Student: Which surface of the target, a DUF1828 domain-containing protein from Lentilactobacillus raoultii, does this antibody Fv cover?

The target sequence: MDSLKKSANEFNKNSFSFSNINQNDVRIDTPFYDRHNEAIVLYASEVNQKICLTDGGYILDDLEADGMLITQSREKLKILTEQLKAYSVKLNATTQELYIEIDIDSYPVKQNLLIQAMLFANDMFMLPK

The starting design: VH: QVQLVQSGAEVKKPGASVKLSCKASGFTFSKSIISWVRQAPGQGLEWMGEIVVAVDVTNYAQKFQGRVTITADTSTSTAYMELSSLRSEDTAVYYCARLERVKIEGIYKRIVVYADSWGQGTLVTVSS VL: DIQMTQSPSSLSASVGDKVTITCHASQGIMGSLAWYQQKPGKAPKPLIYAADSLESGVPSRFSGGGSGADYTLTISSLQPEDFATYYCQQYYMMTMTFGQGTKVEIK

A model of the two together, with the target as the first chain:
Amino acid sequence: MDSLKKSANEFNKNSFSFSNINQNDVRIDTPFYDRHNEAIVLYASEVNQKICLTDGGYILDDLEADGMLITQSREKLKILTEQLKAYSVKLNATTQELYIEIDIDSYPVKQNLLIQAMLFANDMFMLPK
Amino acid sequence: QVQLVQSGAEVKKPGASVKLSCKASGFTFSKSIISWVRQAPGQGLEWMGEIVVAVDVTNYAQKFQGRVTITADTSTSTAYMELSSLRSEDTAVYYCARLERVKIEGIYKRIVVYADSWGQGTLVTVSS
Amino acid sequence: DIQMTQSPSSLSASVGDKVTITCHASQGIMGSLAWYQQKPGKAPKPLIYAADSLESGVPSRFSGGGSGADYTLTISSLQPEDFATYYCQQYYMMTMTFGQGTKVEIK
Repeated sequence: MDSLKKSANEFNKNSFSFSNINQNDVRIDTPFYDRHNEAIVLYASEVNQKICLTDGGYILDDLEADGMLITQSREKLKILTEQLKAYSVKLNATTQELYIEIDIDSYPVKQNLLIQAMLFANDMFMLPK
Repeated sequence: QVQLVQSGAEVKKPGASVKLSCKASGFTFSKSIISWVRQAPGQGLEWMGEIVVAVDVTNYAQKFQGRVTITADTSTSTAYMELSSLRSEDTAVYYCARLERVKIEGIYKRIVVYADSWGQGTLVTVSS
Repeated sequence: DIQMTQSPSSLSASVGDKVTITCHASQGIMGSLAWYQQKPGKAPKPLIYAADSLESGVPSRFSGGGSGADYTLTISSLQPEDFATYYCQQYYMMTMTFGQGTKVEIK
């Protein structure tokens, strides 16, 4: 049982990777994968002592590139935005960004909520077009 | 030959409302994002709000929340902006503009927007 | 709201001069910045989008740069048609704001 716990802890510790873009912005590579088997990536930016986590609009842009046009369908947008409430994640329909505002104490929990939202949106590819 | 053609100048009294139009051509209006920006005489540009036409989602600047309404009619390819409870400081040229989404490449991927096409502007004068 | 501060507010320059205009955001905006040129009585015209990308049809003497909260517009060799007012614009999250403008005048 102790070796199981050690293996799990080492995986979690090593699965997230952080890269500074500039003084205020960080890229976060996660151990979660999209429908292309590419890593889910987040961006963190500190704003007036608050941290904003965003996907940069990537998930919806990727869906649109393959014909799933969420921000051009009232029905699909409603499905997405209703589920986003469960994660406390917001959508900017103009930029297509999924984002959440946090403080440092809530960062790990809110990061997981944003990842869940991104995976939900990614899986909407399976909806009828 | 993207074009945004705006309605003509208006003169209004304080307390009235104004509704401006912006007719689009040369692109698919129903898939577009239309923004409204004003400029008071001798002053800079001030964003008022925008509409994502396909889904009828609006975002308004906090300063105008409660006074501005932005709408779109896809059957006529026309966007509208209505500003209520007019005051003399609302005297300005009002522009409509099309926002374009673009992707930044490199260490991070982000969608950014900018106004790639602008209407000719509509002067609204609010005077006693 | 994100405040955008341009410097200088105005400048006088001669044809052939190198001109640099700066734009400072009250917070990081992750490259969500555009530059516009406006001549009197005309609508603004886009020059630069995404901080450093040149709009189609804009002369190569215009260039943009910067990251985080600090951005620049550079005109490498000023031409007679470049005397105008220049605005930076951010769109980060749900808000769009403009700088107060920089008027470039003939010396």

Tutor: It covers several strands, neighboring helices and the loop around target Thr94. All structures and outcomes here are computer predictions, not measurements. Numbering is sequential along each chain; binder residues carry VH or VL, and all others are the target's.

Student: Is predicted binding diminished in the VH R101Y + VH Y108R candidate?

Tutor: Yes, greatly. VH Arg101 hydrogen-bonds to the backbone of Ala93 and Thr94, whereas tyrosine bonds to Glu64. VH Tyr108 rests against Ile21 and Tyr43, whereas arginine shifts toward Ala39 and Tyr58. Either lost anchor could be responsible.

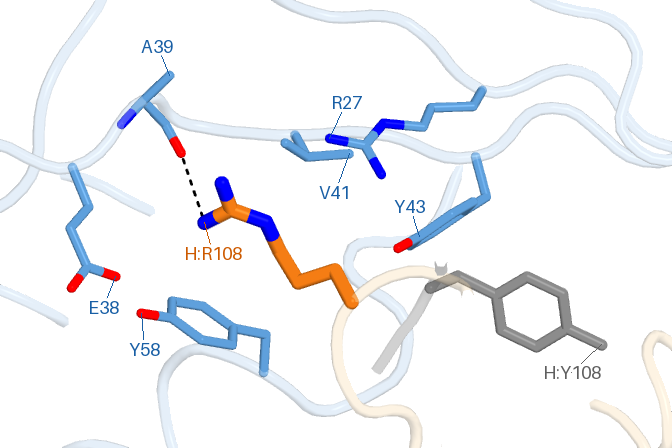
VH Y108R near target Ala39, Tyr43 and Tyr58, with the old binder overlaid on the new pose, the old side chain gray, the new orange and the target blue. Here and below, any dashes link polar atoms that lie close in one sampled model; the text goes by what most predictions agree on, which may be fewer bonds.

Student: Is expected binding increased, decreased or unchanged by VH I107E + VL M93G?

Tutor: Essentially unchanged, so the start stays. VH Glu107 keeps the bond to Arg27, which uses the binder's backbone. VL Gly93 gives up methionine's contacts with Cys52, Thr54, Asn92 and Tyr99, suggesting that side chain is dispensable.

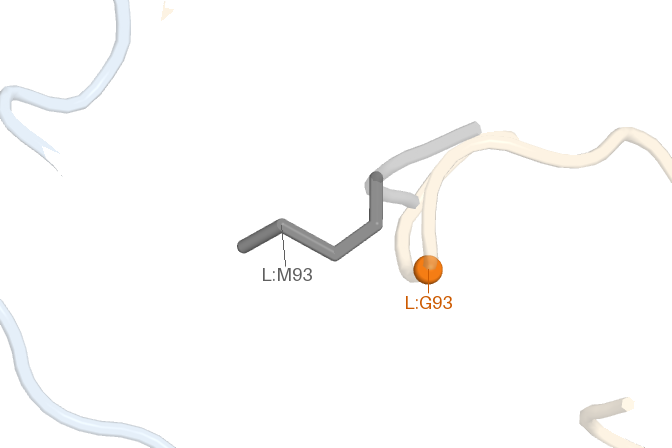
VL M93G, with the old binder overlaid on the new pose and no target residue near enough to draw.

Student: Does VH L99E + VH R101K + VH I107V weaken or strengthen modelled binding?

Tutor: It weakens it. VH Lys101 bonds to Gln96 but lets go of the Ala93 and Thr94 backbone. VH Val107 trades the Arg27 bond for contact with Ile21, while VH position 99 still only grazes Thr94. No single cause can be separated.

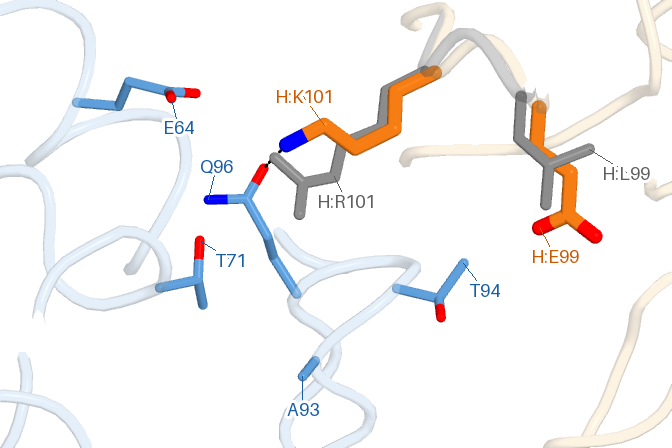
VH R101K + VH L99E near target Ala93, Thr94 and Gln96.

Student: Can you tell me whether VH V55L + VH V113L + VL Y92M improves or worsens predicted binding?

Tutor: It worsens it sharply. VH Val55 nestles against Thr71 through Arg74 and Leu77; the longer leucine reaches only Thr71 and Ala93. VL Met92 loses tyrosine's contacts with Ser45 and Val47. These losses apparently outweigh VH Leu113's added contact with Thr95.

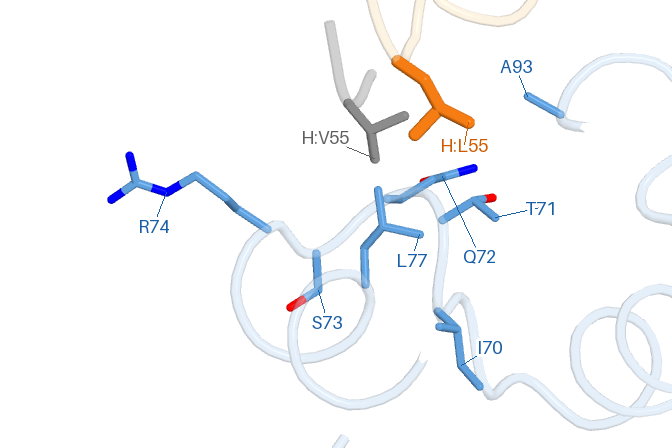
VH V55L near target Thr71, Arg74, Leu77 and Ala93.

Student: Is computed binding diminished with VH K31R + VH V55L + VH V57I?

Tutor: Yes, it is diminished. VH Arg31 and VH Ile57 retain their respective partners, Gln72 and Ala93. VH Leu55 loses Gln72, Ser73 and Arg74, and neighboring VH Ala54 leaves Gln72, making leucine the likeliest cause.

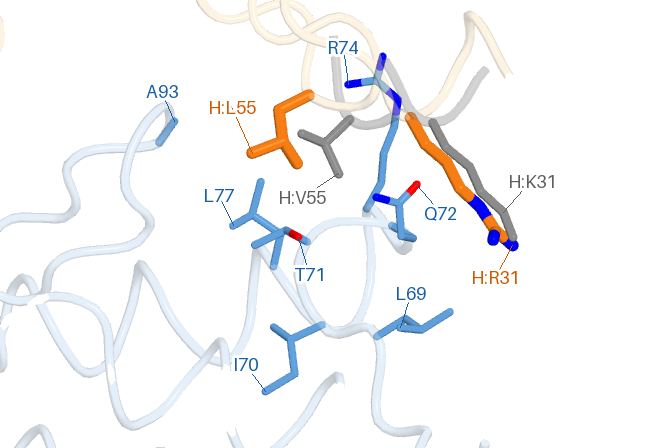
VH V55L + VH K31R near target Thr71, Gln72 and Leu77.

Student: How would you classify the predicted effect of VH E50T + VH V55A + VH L99Y on binding?

Tutor: About unchanged. The pose shifts, VH Thr50 loses glutamate's hydrogen bond to Thr94, and VH Tyr99 finds no lasting partner. VH Ala55 replaces valine's packing with a bond between its backbone and Thr71's, which may compensate.

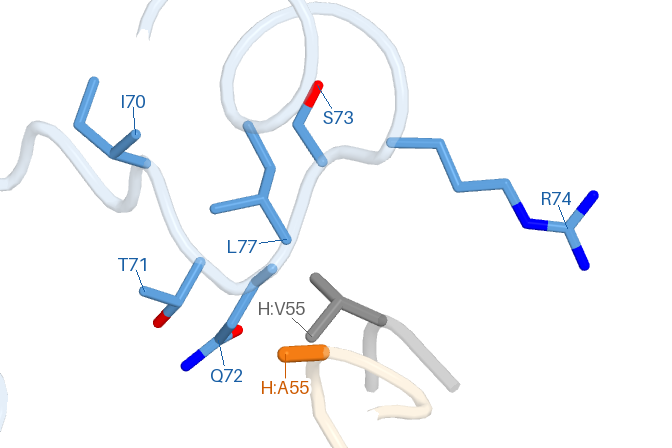
VH V55A near target Thr71, Gln72 and Arg74.

Student: Does VH A54L + VH N59D + VL Y92L weaken or strengthen expected binding?

Tutor: It weakens it greatly. VH Leu54 adds a backbone bond to Arg74, but VL Leu92 loses Ser45 and Val47. VH Asp59 loses the bond to Thr94, perhaps because aspartate lacks asparagine's hydrogen-bond donor.

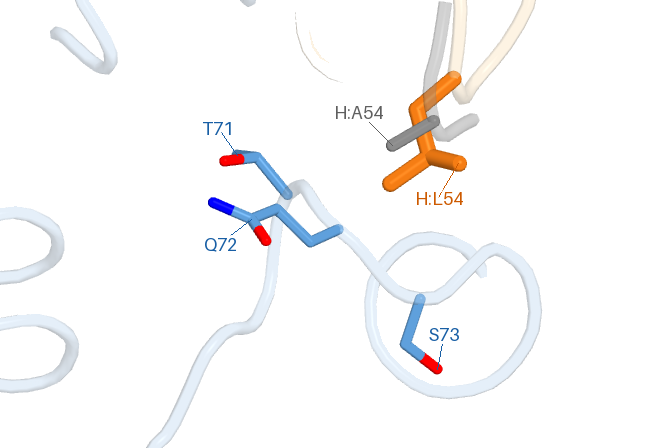
VH A54L near target Thr71, Gln72 and Ser73.

Student: Does VH L99V + VH R101N + VH R110N improve or worsen modelled binding?

Tutor: It worsens it. VH Asn101 still bonds to Thr94 but misses Ala93 and Gln96. VH Asn110 bonds to Gly56 through its backbone but, being neutral, forfeits the Glu97 salt bridge. VH Val99 stays peripheral, so lost reach and charge are plausible causes.

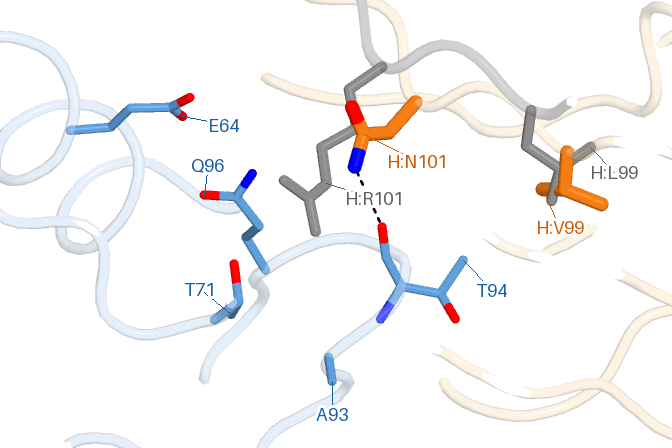
VH R101N + VH L99V near target Ala93, Thr94 and Gln96.

Student: Is predicted binding diminished in the VH D56G + VH R101K candidate?

Tutor: No, it is about the same. VH position 56 only brushes Arg74 either way. VH Lys101 exchanges arginine's hold on the loop backbone for a Gln96 hydrogen bond and a Glu64 salt bridge. The earlier lysine lacks that bridge, which might explain the difference. The start remains the best design so far.

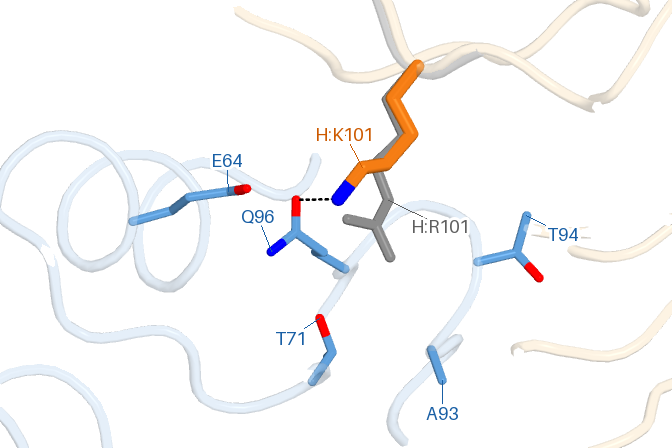
VH R101K near target Glu64, Thr94 and Gln96.

Student: Is computed binding increased, decreased or unchanged by VH K103R + VL M94E?

Tutor: Increased, and both substitutions carry forward. VH Arg103 preserves lysine's salt bridge to Asp61. Where methionine simply leans on Asn92 and Tyr99, VL Glu94 hydrogen-bonds to both and pairs with Lys90, seemingly outweighing repulsion from nearby Glu101. VH Arg101 and VH Lys109 also gain salt bridges, to Glu64 and Glu38, so better charge matching may be the benefit.

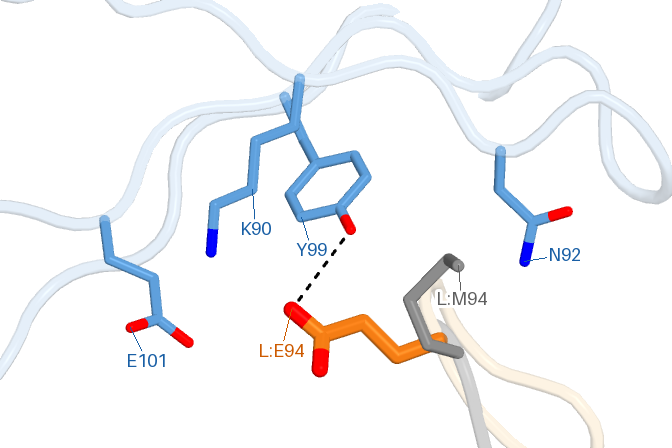
VL M94E near target Lys90, Asn92, Tyr99 and Glu101.

Student: From there, does VH I111V + VL M30I + VL M93G weaken or strengthen predicted binding?

Tutor: It strengthens it, making this the best design so far. VH Val111 loses Gly57 but keeps its backbone bond to Gly56. VL Ile30 stays on Tyr43, swapping Asp25 and Thr54 for Ser45 and Cys52. VL Gly93 sheds methionine's packing while retaining backbone bonds to Asn92 and Glu97. More compact side chains may help the loops settle, since VL Ser26 and VL Gln27 now reach Asn48 and Lys50.

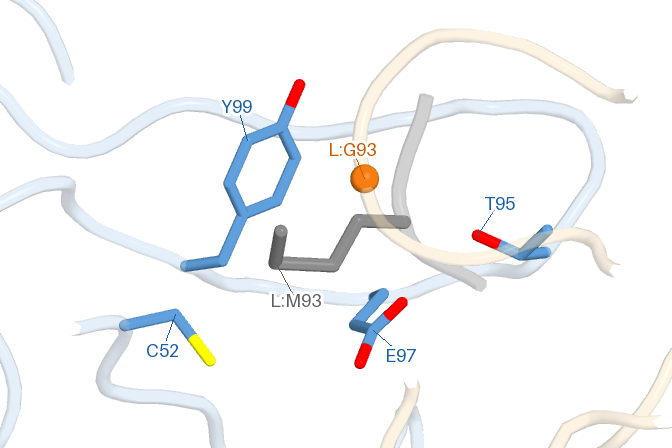
VL M93G near target Cys52, Glu97 and Tyr99.

Student: Can you tell me whether adding VH V55L + VH R101K improves or worsens expected binding?

Tutor: It worsens it. VH Lys101 pairs with Asp61 and Glu64 but loses arginine's hydrogen bonds to Thr71, Ala93 and Thr94, so charge alone may not suffice. VH Leu55 keeps valine's partners this time, although VH Lys31 leaves Gln72 and VH Val52 leaves Thr94.

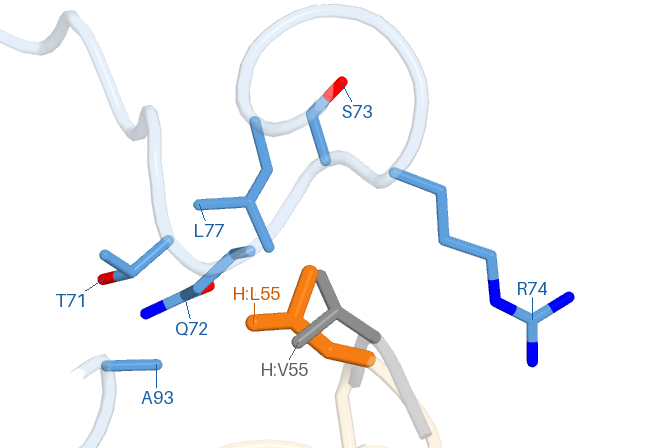
VH V55L near target Gln72, Ser73, Arg74 and Leu77.

Student: Is modelled binding diminished with VH R110K + VL Y92F + VL G93I?

Tutor: No, it holds roughly steady, and the substitutions are not kept. VH Lys110 loses the Glu97 salt bridge, and VL Phe92 keeps Thr54 while trading Cys52 and Glu97 for Ser45. VL Ile93 adds packing against Cys52 and Tyr99, possibly balancing those losses.

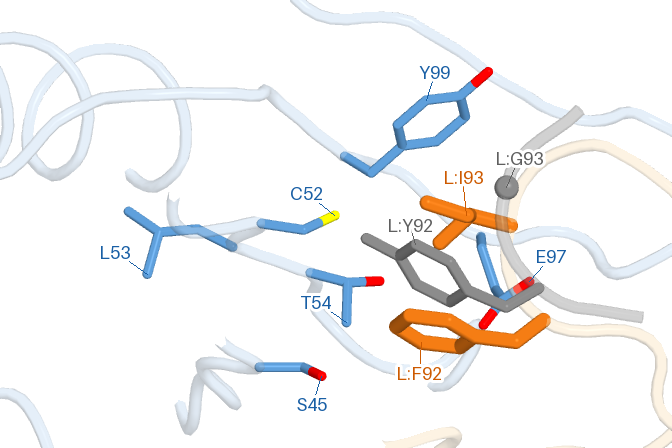
VL G93I + VL Y92F near target Ser45, Cys52, Thr54 and Tyr99.

Student: How would you classify predicted binding with VH Y108W + VL G28I + VL Y92F?

Tutor: Greatly decreased. VH Trp108 preserves the packing but loses the hydrogen bonds to Asn22 and Asp25, presumably for want of tyrosine's hydroxyl. VL Ile28 touches Asn24, while VL Phe92 comes off the target. Since phenylalanine stays in contact in the previous candidate, bulk replacing VL Gly28 may displace it.

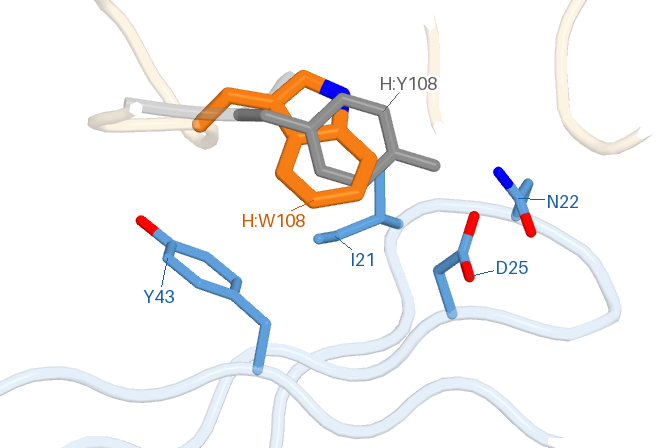
VH Y108W near target Ile21, Asn22, Asp25 and Tyr43.

Student: Does VH N59E + VH Y108V + VH V111T weaken or strengthen computed binding?

Tutor: It weakens it severely. VH Glu59 loses asparagine's bonds to Asn92 and Thr94. VH Val108 still touches Ile21 and Tyr43, but its nonpolar side chain cannot bond to Asn22 or Asp25. VH Thr111 keeps Gly56 and leaves Asp61. Each loss could contribute.

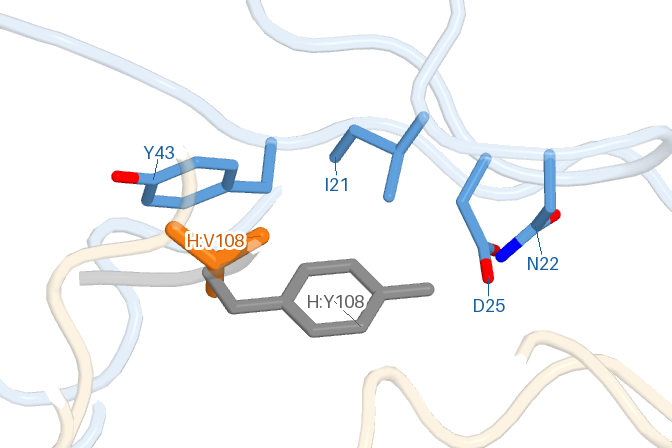
VH Y108V near target Ile21, Asn22, Asp25 and Tyr43.

Student: Which design comes out best overall?

Tutor: The one carrying VH K103R + VH I111V + VL M30I + VL M93G + VL M94E. It is predicted to bind better than the start, with a confidently modelled interface.

Its sequence: VH: QVQLVQSGAEVKKPGASVKLSCKASGFTFSKSIISWVRQAPGQGLEWMGEIVVAVDVTNYAQKFQGRVTITADTSTSTAYMELSSLRSEDTAVYYCARLERVRIEGIYKRVVVYADSWGQGTLVTVSS VL: DIQMTQSPSSLSASVGDKVTITCHASQGIIGSLAWYQQKPGKAPKPLIYAADSLESGVPSRFSGGGSGADYTLTISSLQPEDFATYYCQQYYGETMTFGQGTKVEIK

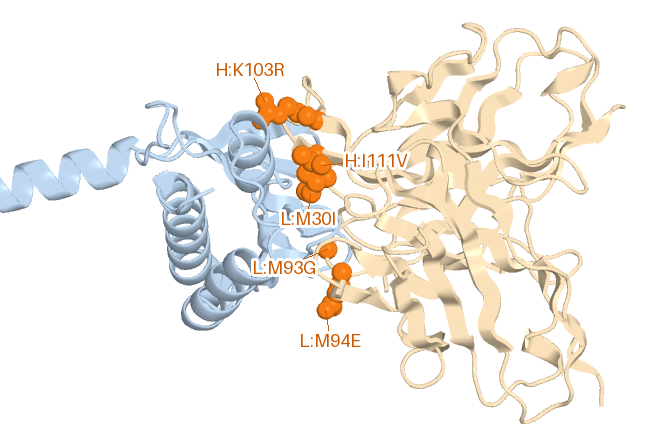
The whole final complex, with the target pale blue, the binder pale orange and side chains differing from the start as orange spheres.

Student: What does this target want from a binder?

Tutor: The predictions favor arginines at VH 101, 103 and 110, facing the acidic Glu64, Asp61 and Glu97, though lysine is sometimes tolerated. They favor hydrogen bonds around Thr94 from VH Arg101 and VH Asn59, and aromatic rings on the strands from VH Tyr108 and VL Tyr92. The gains come as groups: VH Arg103 with VL Glu94 near Lys90, then compact VH Val111, VL Ile30 and VL Gly93.

They disfavor leucine in place of VH Val55, acids at VH 59, replacing VH Tyr108, and nonaromatic residues at VL 92. Those substitutions always arrive alongside others, so each warning is an inference from a recurring pattern.